# Varying a minibinder against a YbaB/EbfC family protein

The surface that the binder covered was mostly helical, formed by the target's N-terminal region and a stretch near its C-terminus, with leucines, methionines and alanines lying among charged residues. The target was a YbaB/EbfC family nucleoid-associated protein from Phycisphaerae, and the binder was a helical miniprotein of 88 residues. Nothing was measured in a laboratory: every structure and outcome here was computed.

Target sequence: MFDSLKAAGALAGLMKNKEGLKAAGERVRAKLADLRATGQSGGGAVRVTVDGQMKVLEVKLDPALGKHLFAEEGMAELAGNLIAEAVNDALRQSQMMAQRELAREAEAMGLPDMPGLDKLMGG

Starting binder sequence: SSNMTPKERKELEAASLLKLGLLIFQAISEGPFDEKAFQRLAAKPAVQRIMAEYGFDEKSLRRAAAGVLEAAKDWTQEDMKEVLDAIN

In silico complex, binder last:
Amino acid sequence: MFDSLKAAGALAGLMKNKEGLKAAGERVRAKLADLRATGQSGGGAVRVTVDGQMKVLEVKLDPALGKHLFAEEGMAELAGNLIAEAVNDALRQSQMMAQRELAREAEAMGLPDMPGLDKLMGG
Amino acid sequence: SSNMTPKERKELEAASLLKLGLLIFQAISEGPFDEKAFQRLAAKPAVQRIMAEYGFDEKSLRRAAAGVLEAAKDWTQEDMKEVLDAIN
């Protein structure tokens, strides 16, 4: 668990380094915009690509799925569900990748190897 | 079950703390930080996820927000805008 008093102190300390915070924000934003995460559903019938800012960049449908969309009732709802699943899979992966980029930046800023934080959180 | 190493857990906590600090800072920069602003911050899905995952309750969030607000009290609007532009 976070020690809320030490977390508040670390955040306050972060705010005293305006230039560092600005530079860190620029680096994170640029890295997230360049990230690409691909999710899928239906055994790969739908593939979705998003960036680290959670923007959907591309949705690819297997031609076989597209063929069935107009041939059978209920296929539009199935396709919609598969697209939603693929989008959510991509977003989950993007979130994990974005967390890793934030972790690298937090470490570069010295945030927060607060004394005692890892002792309080166990370890 | 968790199979993260202590180092990996510490890194994830550091990332979450940085993200939380930026979210608080953004909320403070949007206008007066009153109870309504706090409730909007607390309701954000990203904030709720951090709170649930790390056992960070509403009292702790209030303490963290107060710390950011006090530390940033001397920031000019230009300083705040420059940082917001960098993180948005």

Each candidate was made by mutating the reference, meaning the best binder so far, and was then compared with it. The starting design was the first reference.

1. R63Y replaced an arginine in binder helix 4 that hydrogen-bonded to target S4 and lay against target L5 and A8. The mutation was predicted to leave binding about the same and was not kept. The tyrosine only grazed target A8, which suggested that the arginine's contacts were dispensable.

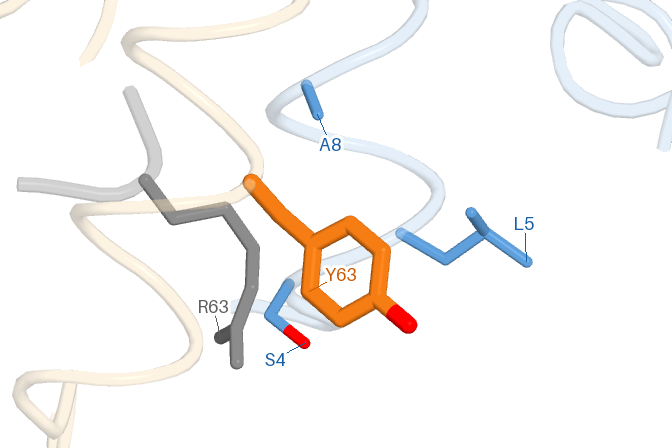
R63Y beside target S4, L5 and A8, with the old side chain in gray, the new one in orange and target residues in blue. Each close-up shows one of several predicted models, with close polar atoms joined by dashes; the text counts only contacts that most of the models share.

2. F56S/D79A changed a loop phenylalanine resting on target F2, S4 and A7, and a helix 5 aspartate salt-bridged to target K18. The pair was predicted to weaken binding and was dropped. The candidate could not be placed reliably on the target. Loss of the aromatic ring, the charge pair or both may have been responsible.

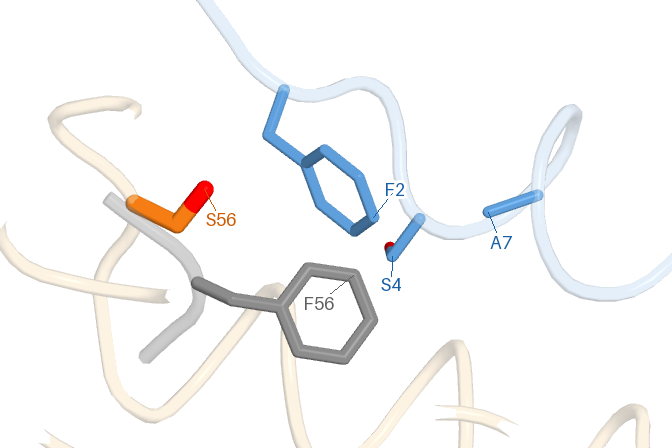
F56S with target F2, S4 and A7.

3. G21L/R49E altered a helix 1 glycine that brushed target L11 and a helix 3 arginine with no lasting target contact. Predicted binding hardly moved, and the reference stayed. The leucine reached target L11, L14, M15 and L21, while the glutamate just met target Q95. The contacts did not explain why the added nonpolar packing brought no gain.

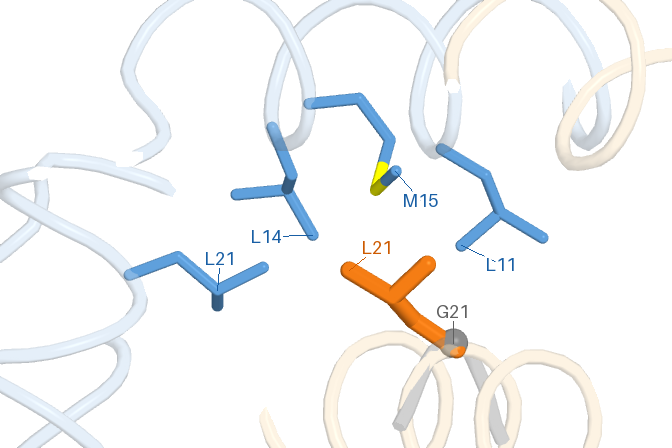
G21L with target L11, L14, M15 and L21.

4. I87W enlarged a helix 5 residue that had only skimmed target G25. It was predicted to strengthen binding greatly, and this candidate became the reference. The tryptophan lay against target L21, A24, G25, V28, L102 and M109 and hydrogen-bonded to the backbone of target L21. Small alanine and glycine residues leave room on a helix face, and the broad indole probably filled that room while bridging two stretches of the target.

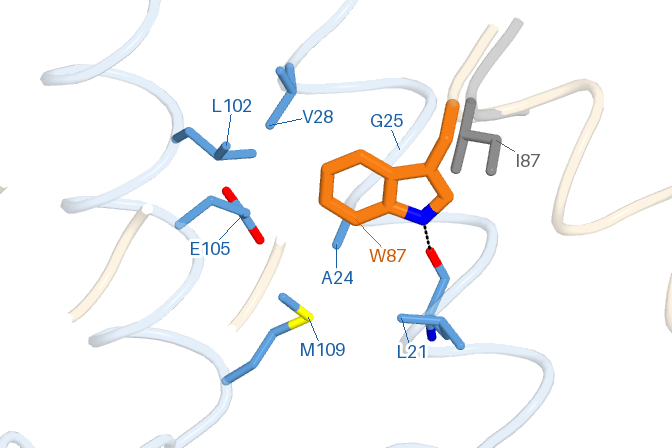
I87W among target L21, A24, G25, V28, L102, E105 and M109.

5. K10Y/G21I, both in helix 1, replaced a lysine salt-bridged to target D113 and the glycine near target L11. With no clear change in predicted binding, neither was retained. The tyrosine grazed target E107 and D113, and the isoleucine met target L11 and L111. The binder also shifted, and its F56 left target F2 and S4, so gains and losses may have cancelled.

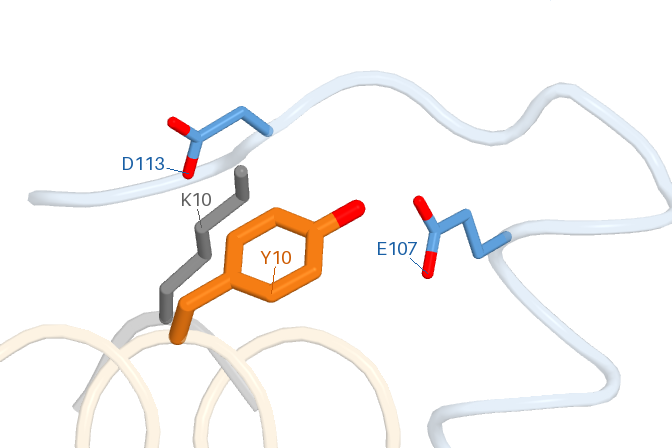
K10Y with target E107 and D113.

6. F25M exchanged a helix 1 ring lying on target M15 for a flexible side chain. Binding was predicted to stay level, so the phenylalanine remained. Methionine touched the same target residue, suggesting that this contact did not require an aromatic ring.

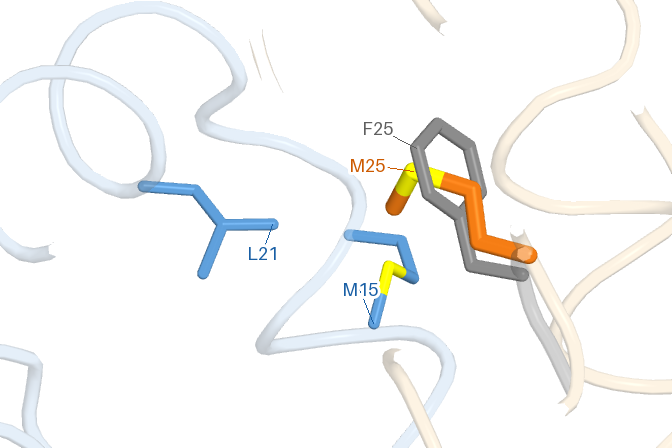
F25M with target M15 and L21.

7. A64Y put a large ring in place of a helix 4 alanine that lightly touched target A8 and L11. The candidate was predicted to bind much like the reference and was set aside. The tyrosine covered target A7, A8 and L11, but binder L17 lost target L11, binder F56 lost target A7, and binder R63 lost its hydrogen bond. The ring seemed to take over surface its neighbors had already used.

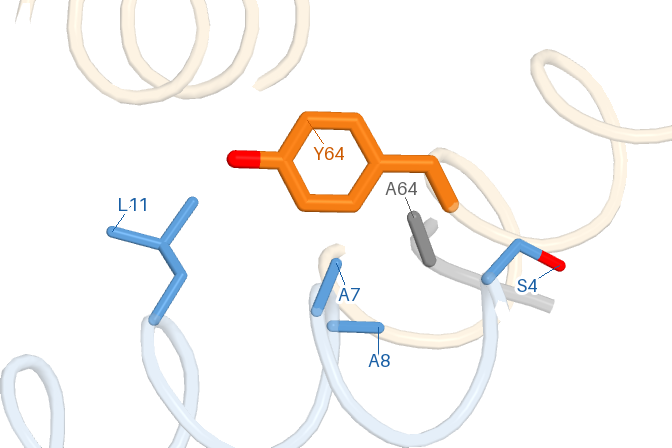
A64Y with target S4, A7, A8 and L11.

8. L18S/F56L changed a helix 1 leucine nestled among target L102, A106, M109 and L111, along with the phenylalanine on target F2, S4 and A7. Together they were predicted to weaken binding severely and were discarded. No dependable model of the complex emerged. A small polar serine would suit that hydrophobic patch poorly, though its effect could not be separated from that of F56L.

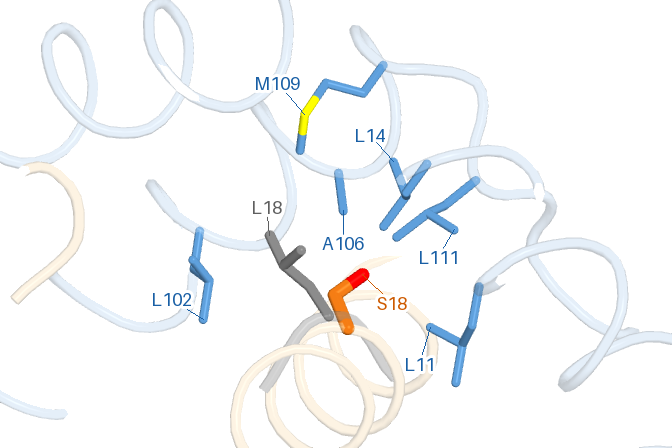
L18S, overlaid on the reference's pose, with target L11, L14, L102, A106, M109 and L111.

9. E11R reversed the charge of a helix 1 residue that leaned on target A103. Predicted binding was essentially unchanged, and the glutamate stayed. The arginine formed a salt bridge with target E107. Such pairs often yield little near solvent, since both partners must give up water, and that may have applied here.

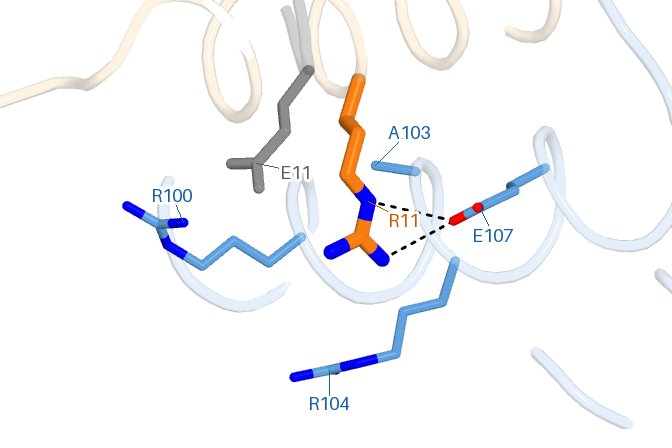
E11R with target R100, A103, R104 and E107.

10. E13W/W87K replaced a helix 1 glutamate touching target F2 and the tryptophan seated between target L21, V28, L102 and their neighbors. This combination was predicted to weaken binding sharply and was rejected. Its position on the target was uncertain. Given candidate 4, putting a charged lysine in the indole's nonpolar site was the likelier cause, but E13W was not tested alone.

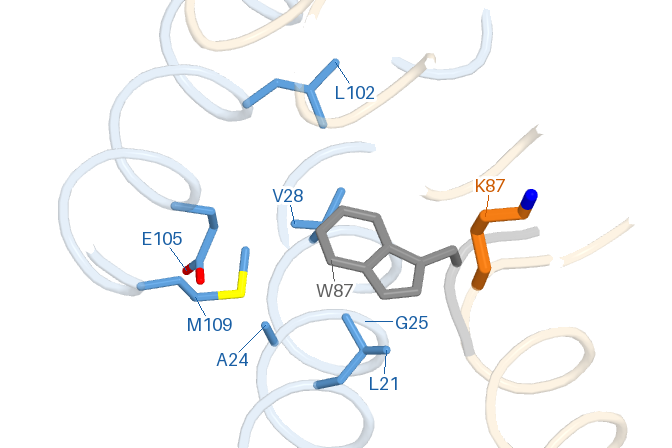
W87K among target L21, A24, G25, V28, L102, E105 and M109.

11. K10H/V68F altered the lysine paired with target D113 and a helix 4 valine on target L11 and M15. The prediction showed little difference in binding, so the reference stood. The histidine hydrogen-bonded to target E107 and touched target L117, perhaps offsetting the lost salt bridge. The phenylalanine, despite its size, reached only the valine's partners.

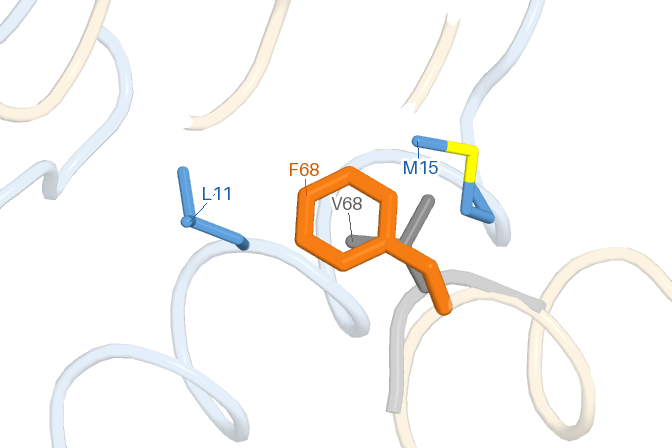
V68F with target L11 and M15.

12. Y54L substituted leucine for a helix 3 tyrosine that rested against target F2. The mutation was predicted to strengthen binding and joined I87W in the new reference. The leucine made no persistent contact with the target, so the contacts did not explain the gain. A better fit within the binder itself was one possibility.

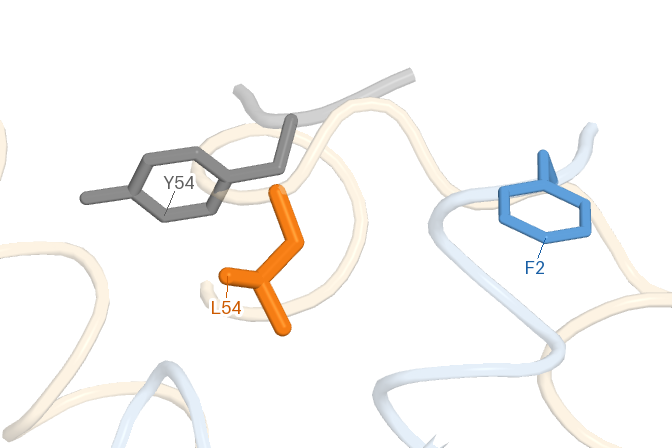
Y54L with target F2.

13. A15V added bulk to a helix 1 alanine facing target L102 and A103. Modelled binding held steady, and the mutation was not adopted. Valine kept the same two partners, so its extra carbons apparently found little more to cover.

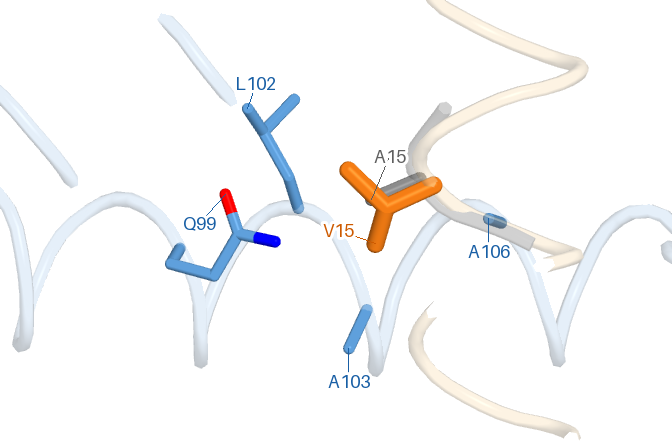
A15V with target Q99, L102, A103 and A106.

14. F25L/A71G trimmed the phenylalanine on target M15 and a helix 4 alanine on target A12. The pair was predicted to strengthen binding, and both mutations entered the reference. The leucine still met target M15, while the glycine lightly touched target A12, M15 and K16. Binder R63, A72 and E82 gained packing against target S4, M15 and K22, respectively. Smaller residues may have let the helices settle closer, although neither mutation could be credited alone.

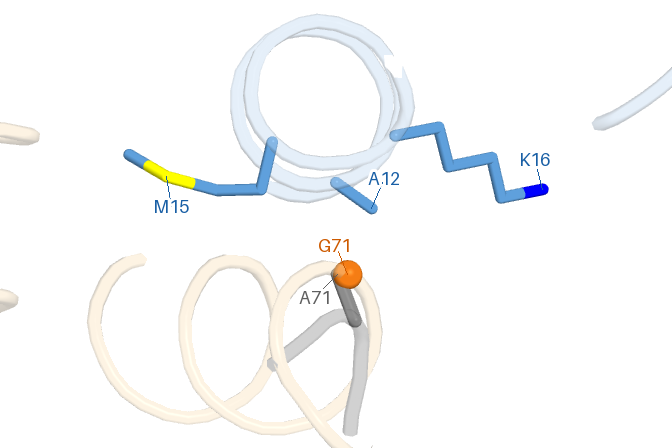
A71G with target A12, M15 and K16.

15. A15K placed a long, charged side chain where alanine met target L102 and A103. No appreciable change in binding was predicted, and alanine was retained. The lysine preserved both contacts and hydrogen-bonded to target Q99. As with valine, the position seemed to accommodate a larger residue without benefiting from it.

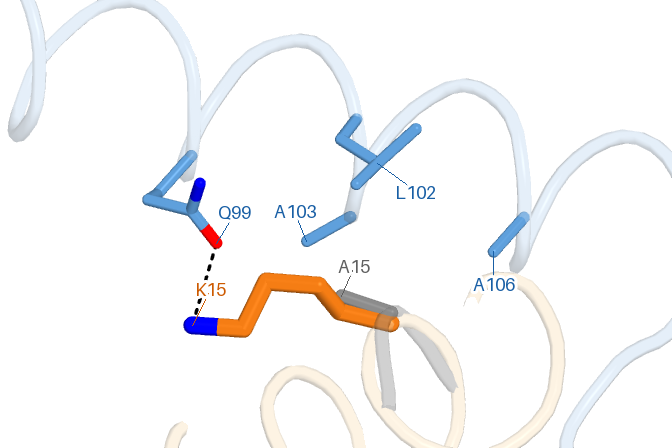
A15K with target Q99, L102, A103 and A106.

16. G71F/W75I changed the glycine near target A12, M15 and K16, and a loop tryptophan that lay on target M15 and K18 and hydrogen-bonded to that methionine's backbone. These mutations were predicted to weaken binding and were left behind. The phenylalanine touched target M15 and K16, but the isoleucine had no stable partner. Binder A72 lost target M15, and binder E82 and V83 lost their packing on target K22. Bulk at position 71 may have pushed the surfaces apart, the tryptophan may have been an anchor, or both.

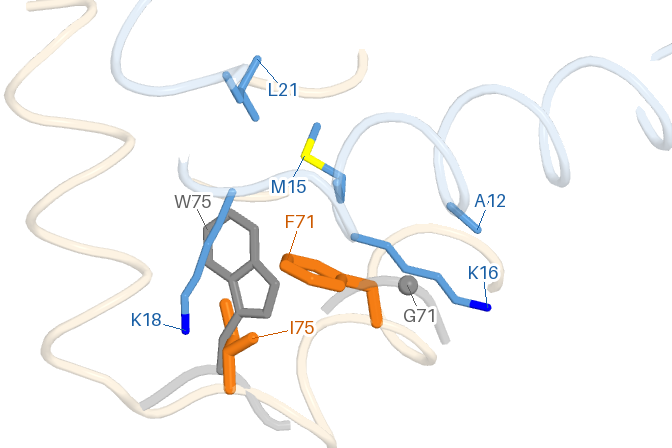
G71F/W75I with target A12, M15, K16, K18 and L21.

17. E13Q/A15T neutralized the glutamate lying on target F2 and P112 and replaced the alanine beside target L102 and A103. Binding was predicted to remain comparable, leaving the reference in place. The glutamine held only target P112, while the threonine kept the alanine's partners and hydrogen-bonded to target Q99. As in candidate 15, that bond may merely have replaced one to water.

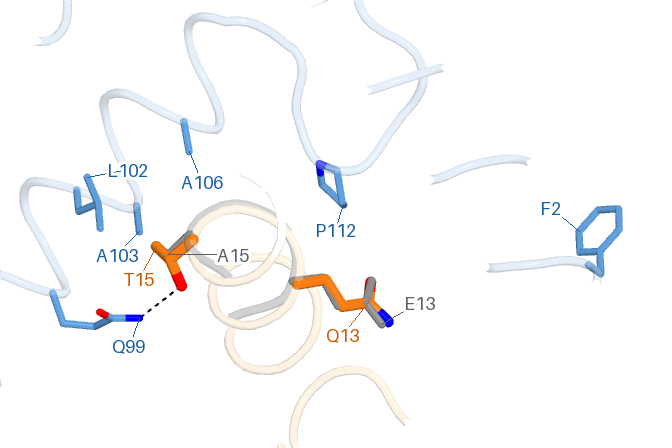
E13Q/A15T with target F2, Q99, L102, A103, A106 and P112.

The best design overall was candidate 14, which carried F25L/Y54L/A71G/I87W and was predicted to bind far more strongly than the start, with a confidently modelled interface.

Final binder sequence: SSNMTPKERKELEAASLLKLGLLILQAISEGPFDEKAFQRLAAKPAVQRIMAELGFDEKSLRRAAAGVLEGAKDWTQEDMKEVLDAWN

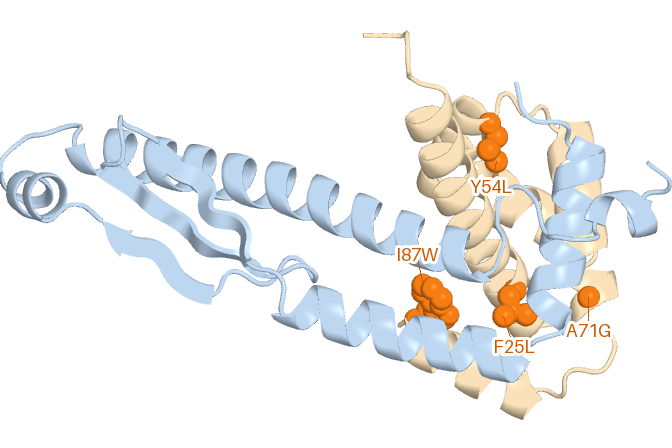
The whole final complex, with the target in pale blue, the binder in pale orange and the side chains that differ from the start as orange spheres.

Above all, the predictions favored tryptophan at binder position 87, spanning the nonpolar site around target L21, V28 and L102 and donating a hydrogen bond to the target backbone. They also favored leucine over tyrosine at binder position 54, and leucine at 25 together with glycine at 71.

The rest of the favored interface placed hydrophobic binder L18 on target L102, A106 and M109, aromatic binder F56 on the target's N-terminus, and binder W75 on target M15 and K18. Acidic binder D79 and E82 paired with target K18 and K22. The predictions argued against lysine at binder position 87, bulk at 71, smaller residues at 18, 56 or 75, and loss of the acid at 79, though each warning came from a double mutation. New polar contacts at binder positions 10, 11 and 15, and extra bulk at 21, 64 and 68, were tolerated but brought no predicted gain.